The target is an archaeal 4Fe-4S dicluster domain protein.

Target sequence: MVTGVDDVGLENCIYCGACFRYCSLNAYKELDGMELKALVAAVARIARRGFRPEKDMQVKELLDRCTLQGDCDRVCPAMVRPFLRNKAAKKKIEEAGVCD

Starting nanobody, numbered sequentially along the chain: QVQLAESGGGLVQAGGSLRLSCAASGRSESLYARGWFRQAPGKERDFVAGITSYPDESYYADSVKGRFTITRDNYKNTLYLQMDSLKPEDTAVYYCKGGYYDSTIRSFLYVWGQGTLVTVSS

Modelled complex:
């Protein structure tokens, strides 16, 4: 049995944006490299530190496009489990009570 | 179920070169991603280089760009790291990491090799 969670974690993310750029649903195809990098950073922060409604609503709108398909893990060069990052960030948003 | 074994580490003078190898065995056909990490004394394990398949792209930490090249040989199921223009700050234990999907538990898992020491003397 190998552990189900990567012990290197999100701290080894290189913010390349591949997890969103190559989303199998093409949900983020209009975002450029800098926008993808910023999105990765913002989602990771929400996953670790929580959702800030006064600052993070645009990030929530972008993250809402993610349907948790899981293919993002396959394209991650650092293997930091972007699926788990997105899932954790969605949970933090739900805990903050922002439901639209 | 998947094992990774690094080799090729050693002692080298600054400015020199080494090539690391990472051989995969066991259920290695299930690997989706592979990469190299390193851990210097007293530091955390940091990303060095990784390679993807869809698209086929290589990614590098800023500190090694232009000096290191990651490649793979799918026939030998082996990942390589060519390290050129080595510096003393490249001294670390280098680890191979592989990602695979386990259909039994329906989860992505990762496996590490045992590490190979690279020492770069000034």
């Amino acid at each position: 049995m190998v552990t189900g969670v990567d012990d290197v974690g999100l701290e080894n993310c290189i913010y390349c944006g591949a997890c969103f750029r190559y989303c199998s649903l093409n949900a983020y195809k209009e975002l450029d490299g800098m926008e993808l990098k910023a999105l990765v950073a913002a989602v990771a922060r929400i996953a670790r530190r929580g959702f800030r409604p006064e600052k993070d609503m645009q990030v929530k709108e972008l993250l809402d496009r993610c349907t948790l398909q899981g293919d993002c893990d396959r394209v991650c060069p650092a293997m930091v489990r972007p699926f788990l990052r997105n899932k954790a960030a969605k949970k933090k948003i739900e805990e903050a009570g922002v439901c639209d | 179920q998947v094992q990774l074994a690094e080799s090729g580490g050693g002692l080298v003078q600054a400015g020199g070169s080494l090539r690391l190898s990472c051989a995969a065995s066991g259920r290695s056909e299930s690997l989706y991603a592979r990469g190299w990490f390193r851990q210097a004394p007293g530091k955390e394990r940091d990303f060095v280089a990784g390679i993807t398949s869809y698209p086929d792209e290589s990614y590098y930490a800023d500190s090694v760009k232009g000096r290191f090249t990651i490649t793979r040989d799918n026939y030998k199921n082996t990942l390589y790291l060519q390290m050129d223009s080595l510096k003393p700050e490249d001294t670390a234990v280098y680890y191979c990491k592989g990602g695979y999907y386990d259909s039994t538990i329906r989860s992505f898992l990762y496996v590490w090799g045992q590490g190979t020491l690279v020492t770069v003397s000034s």

All structures and binding changes here are a model's predictions, not experimental observations.

The first mutant has glutamine in place of Tyr54 in CDR2, and its predicted binding parallels that of the parent, the best design so far. Tyrosine only grazes the target's Arg74 and Val75, and glutamine grazes Val75 alone, so there is probably little to lose. The parent stays.

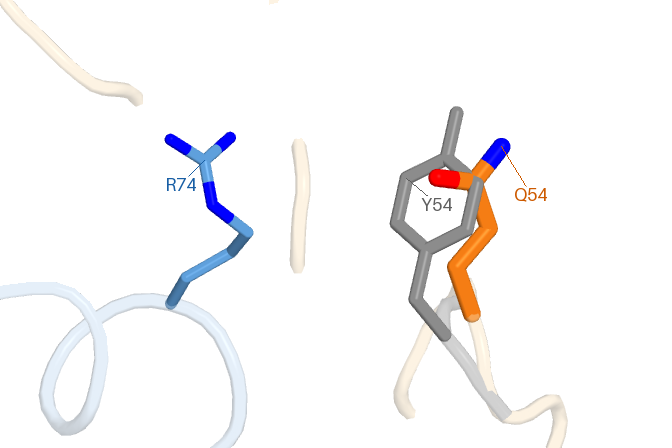
Glutamine in place of Tyr54 near the target's Arg74, with the old side chain gray, the new one orange and target residues blue. Only one of the repeated predictions is pictured each time, with dashes for its possible hydrogen bonds; the description keeps to bonds found in a majority of the models.

With arginine in place of Tyr110 in CDR3, predicted engagement falls far below the parent's. Tyrosine rests against the target's Met79 and Arg81, whereas the mutant has no reliable placement. Losing the ring and bringing a positive charge near Arg81 may both hurt.

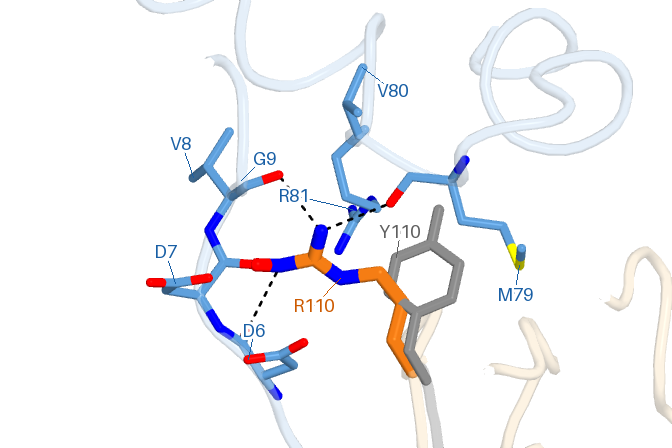
Arginine in place of Tyr110, with the target's Asp6, Asp7, Met79 and Arg81.

The mutant with leucine in place of Gly50 in CDR2 is predicted to be a much weaker binder than the parent. Glycine just brushes the target's Pro77, and with leucine the model cannot settle on a complex. There may be no room for a side chain here.

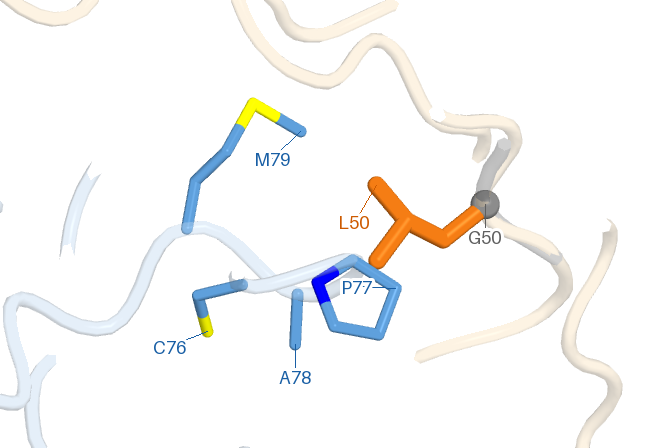
Leucine in place of Gly50, laid onto the parent's pose beside the target's Cys76 to Met79.

According to the model, proline in place of Thr52 in CDR2, with glycine in place of Leu109 in CDR3, leaves binding about the same. Proline keeps threonine's contact with the target's Pro77 and adds Val75, against which the binder's Tyr54 now also packs. Neither residue at 109 makes steady contact. The added packing brings no net gain, and the parent stays.

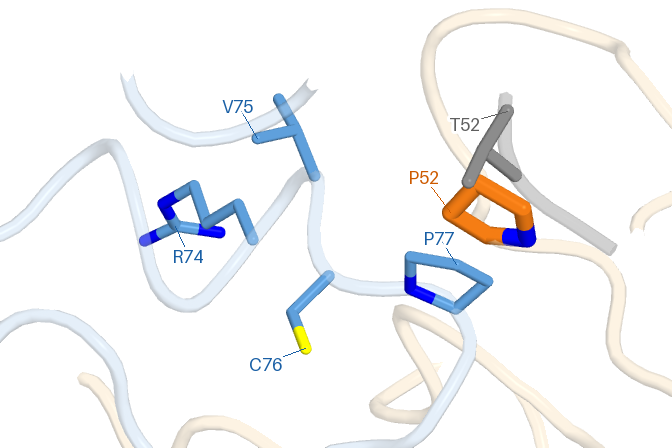
Proline in place of Thr52, with the target's Arg74 to Pro77.

With tyrosine in place of Gly98 in CDR3, computed binding again matches the parent's. Both residues only skim the target's Met79, so the ring seems tolerated but idle. It is not kept.

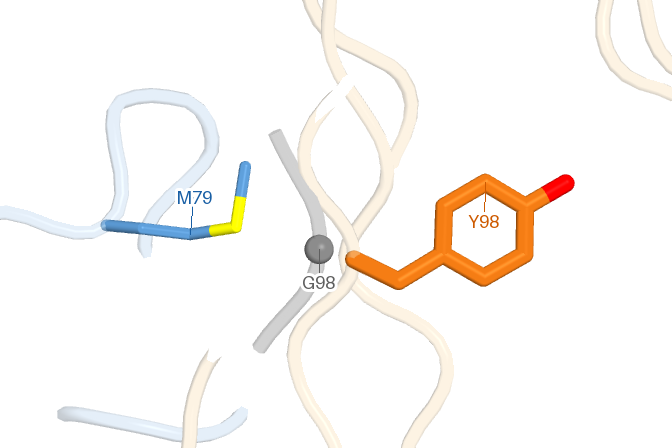
Tyrosine in place of Gly98, near the target's Met79.

Aspartate in place of Tyr32 in CDR1, with isoleucine in place of Thr52, improves predicted engagement. Aspartate lies against the target's Arg74 as tyrosine did, but offers an opposite charge. Isoleucine extends the packing from the target's Pro77 to Val75, a nonpolar pair that suits it. Either substitution could be responsible, and both enter the new parent.

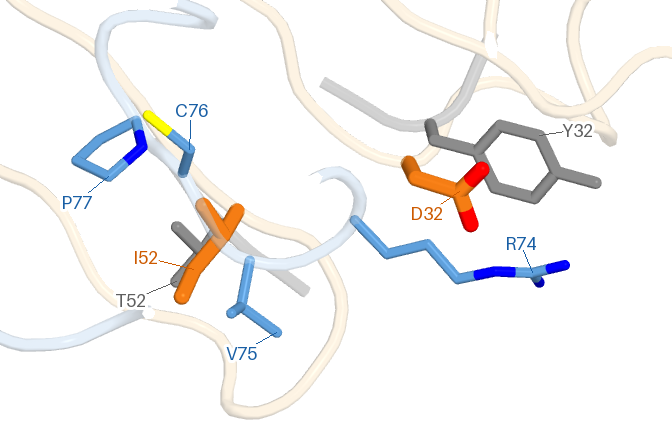
Isoleucine in place of Thr52 and aspartate in place of Tyr32, with the target's Arg74 to Pro77.

The mutant with glutamine in place of Asp32 and tryptophan in place of Ala33 is expected to bind far more weakly than this parent. The old residues meet the target's Arg74 and Met79 respectively, but the mutant cannot be placed with confidence. Lost charge, added bulk or both may be the cause.

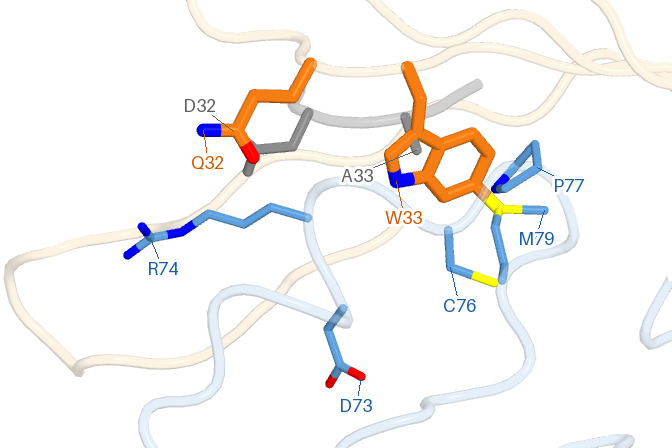
Tryptophan in place of Ala33 and glutamine in place of Asp32, with the target's Arg74, Pro77 and Met79.

In the model, glutamine in place of Pro55 in CDR2, with leucine in place of Phe108 in CDR3, sharply decreases binding. Position 55 still meets the target's Tyr22. Phenylalanine covers the target's Asp73 and Arg74, but leucine reaches only Asp73, and the hydrogen bond to the target's Met79 backbone passes from the binder's Lys97 to Tyr110. Neither substitution can be blamed alone.

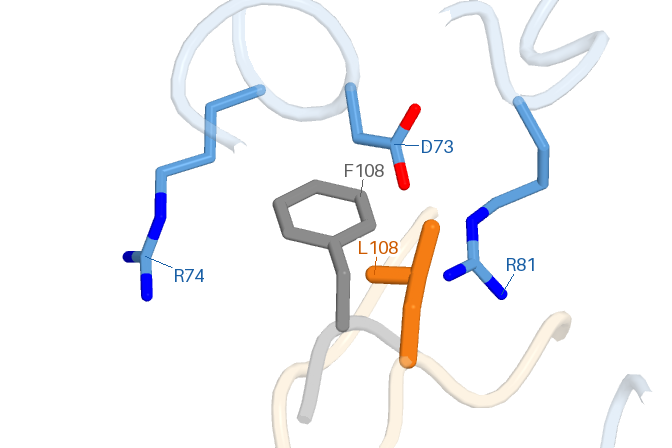
Leucine in place of Phe108, with the target's Asp73, Arg74 and Arg81.

With serine in place of Asp32, predicted binding falls well short of the parent's. Serine loses touch with the target's Arg74, and the nanobody shifts. Its Arg34 gains hydrogen bonds to the target's backbone at Arg74 and Cys76, and its Phe37 meets Met79, but its Ala33 leaves Met79 and its Phe108 leaves Asp73. Since tyrosine and aspartate both reach Arg74, that contact may help fix the binder's orientation.

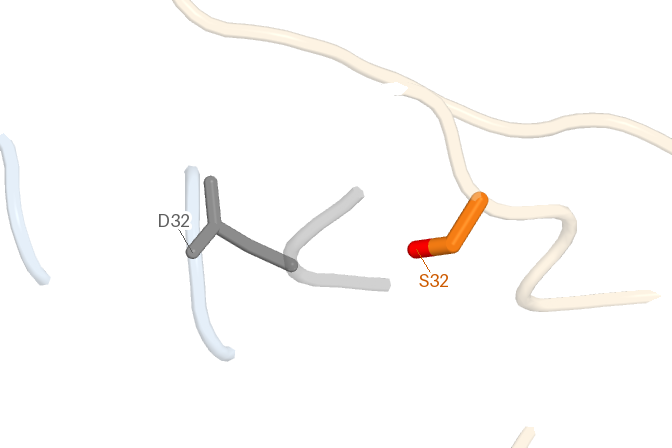
Serine in place of Asp32, with the parent laid onto the mutant's pose and no target residue close enough to draw.

Tryptophan in place of Tyr110 greatly reduces modelled engagement. The packing on the target's Met79 and Arg81 gives way to an uncertain placement. As arginine also fares badly, the site seems to need tyrosine's particular size and shape, and not just an aromatic ring.

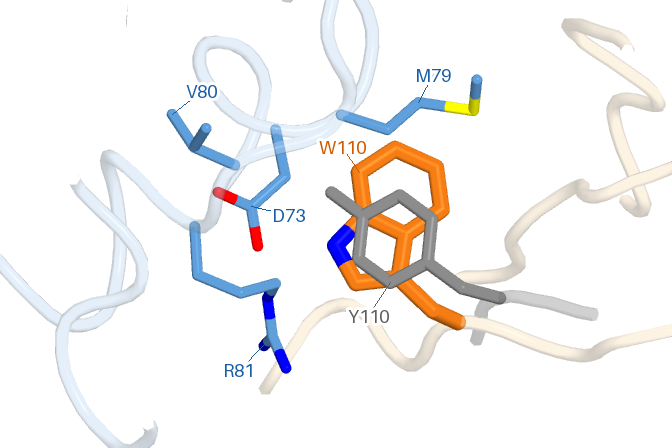
Tryptophan in place of Tyr110, with the target's Asp73, Met79 and Arg81.

The mutant with methionine in place of Phe108 is predicted to be a stronger binder and becomes the parent. Methionine keeps the contacts with the target's Asp73 and Arg74, while the binder's Ile52 gains packing on the target's Tyr22. A long, flexible side chain may fit here better than a rigid ring while reaching farther than leucine.

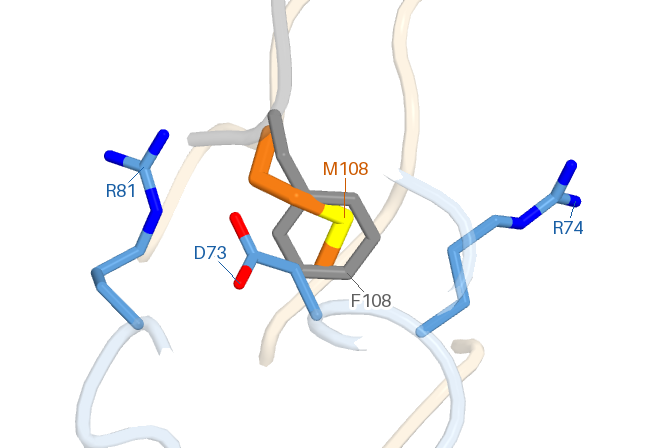
Methionine in place of Phe108, with the target's Asp73, Arg74 and Arg81.

According to the model, valine in place of Tyr59 in CDR2, with glutamine in place of Gly98, greatly decreases binding. Tyrosine spans the target's Ile14, Cys16 and Pro77, and valine misses Cys16. The nanobody shifts, and its Glu57 stops packing on the target's Tyr22. Position 98 still only skims the target's Met79, so valine is the likelier cause, though it is not tested alone.

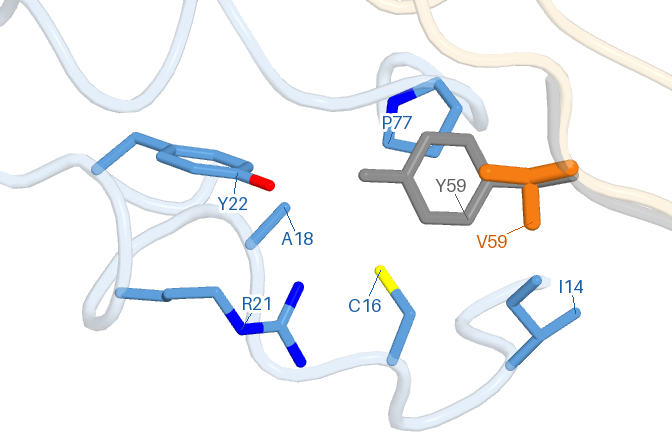
Valine in place of Tyr59, with the target's Ile14, Cys16, Tyr22 and Pro77.

With methionine in place of Arg34 in CDR1, predicted binding outperforms the parent's, and the substitution is carried forward. Both side chains make only glancing contact with the target's Met79, so the contacts do not explain the gain.

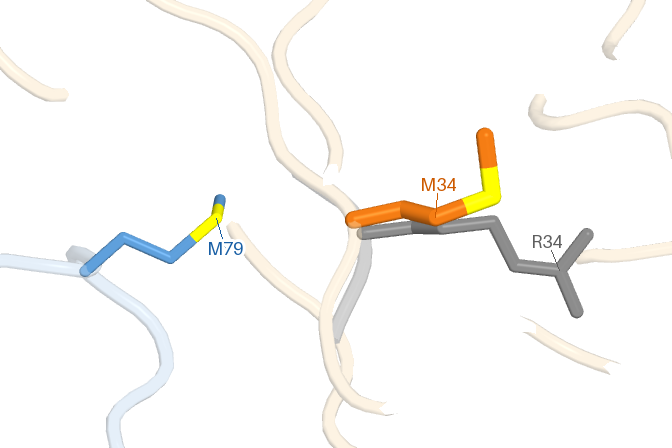
Methionine in place of Arg34, near the target's Met79.

Tryptophan in place of Gly50, with aspartate in place of Tyr110, leaves predicted engagement far below the parent's. The parent brushes the target's Pro77 at the first position and packs on Met79 and Arg81 at the second, while the mutant yields no dependable complex. Both positions have already proved sensitive, and a charge that complements Arg81 does not rescue this pair.

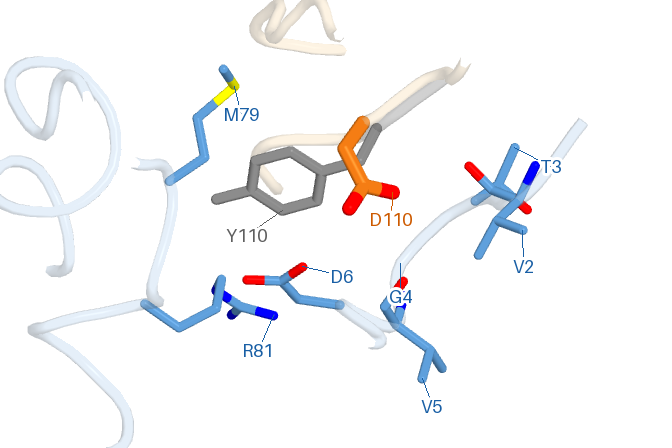
Aspartate in place of Tyr110, laid onto the parent's pose near the target's Asp6, Met79 and Arg81.

The mutant with methionine in place of Ala33 and isoleucine in place of Tyr59 is expected to be a far weaker binder. Isoleucine keeps tyrosine's partners, methionine adds the target's Arg74 to Met79, and the binder's Val111 reaches the target's Val2. However, the binder's Asp32 loses Arg74, its Phe47 stops packing on the target's Asn12, and its Lys97 loses the hydrogen bond to Met79. Methionine may crowd out Asp32, but the two substitutions cannot be separated.

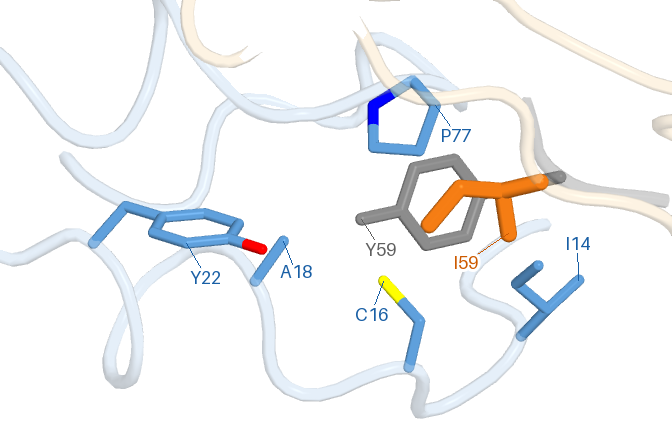
Isoleucine in place of Tyr59, with the target's Ile14, Cys16 and Pro77.

In the model, tyrosine in place of Ile52 markedly decreases binding. Isoleucine fits against the target's Tyr22, Val75, Cys76 and Pro77. Tyrosine gains Ala18 but loses Cys76, and the binder's Glu57 no longer packs on Tyr22. The ring is probably too large for a site that accepts threonine, proline and isoleucine.

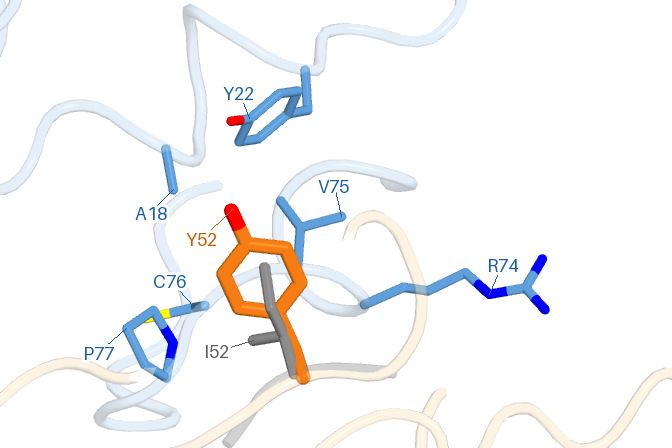
Tyrosine in place of Ile52, with the target's Ala18, Tyr22 and Arg74 to Pro77.

The best design therefore carries Asp32, Met34, Ile52 and Met108. It is predicted to bind far better than the starting nanobody, with a confidently modelled interface.

Final sequence: QVQLAESGGGLVQAGGSLRLSCAASGRSESLDAMGWFRQAPGKERDFVAGIISYPDESYYADSVKGRFTITRDNYKNTLYLQMDSLKPEDTAVYYCKGGYYDSTIRSMLYVWGQGTLVTVSS

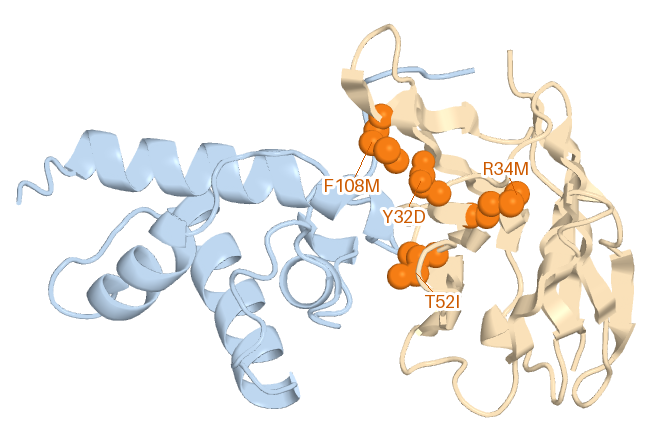
The final complex, with the target pale blue, the binder pale orange and side chains that differ from the start as orange spheres.

The predictions favor a binder that closely follows the target's stretch from Asp73 to Arg81. Around Arg74, they favor aspartate at binder position 32, which forms a salt bridge in the final model, and flexible methionine at 108. Against the target's Val75 to Pro77, they favor a medium-sized nonpolar residue such as isoleucine at 52. Near the target's Met79, they favor methionine over arginine at 34, tyrosine at 110, and Lys97 bonded to the target's backbone.

The binder's Tyr59 is best kept across the target's Ile14, Cys16 and Pro77, and its Pro55 and Glu57 against Tyr22, though the evidence is indirect or comes from paired substitutions. The framework adds untested contacts, with Arg45 and Phe47 at the target's Asn12 and Trp112 at Asp7 and Val8.

The predictions argue against bulk at binder positions 50 and 52, and probably 33, against replacing Tyr110, and against a residue at 32 that loses touch with the target's Arg74. The substitutions tried alone at the lightly touching positions 54 and 98 offer no predicted gain.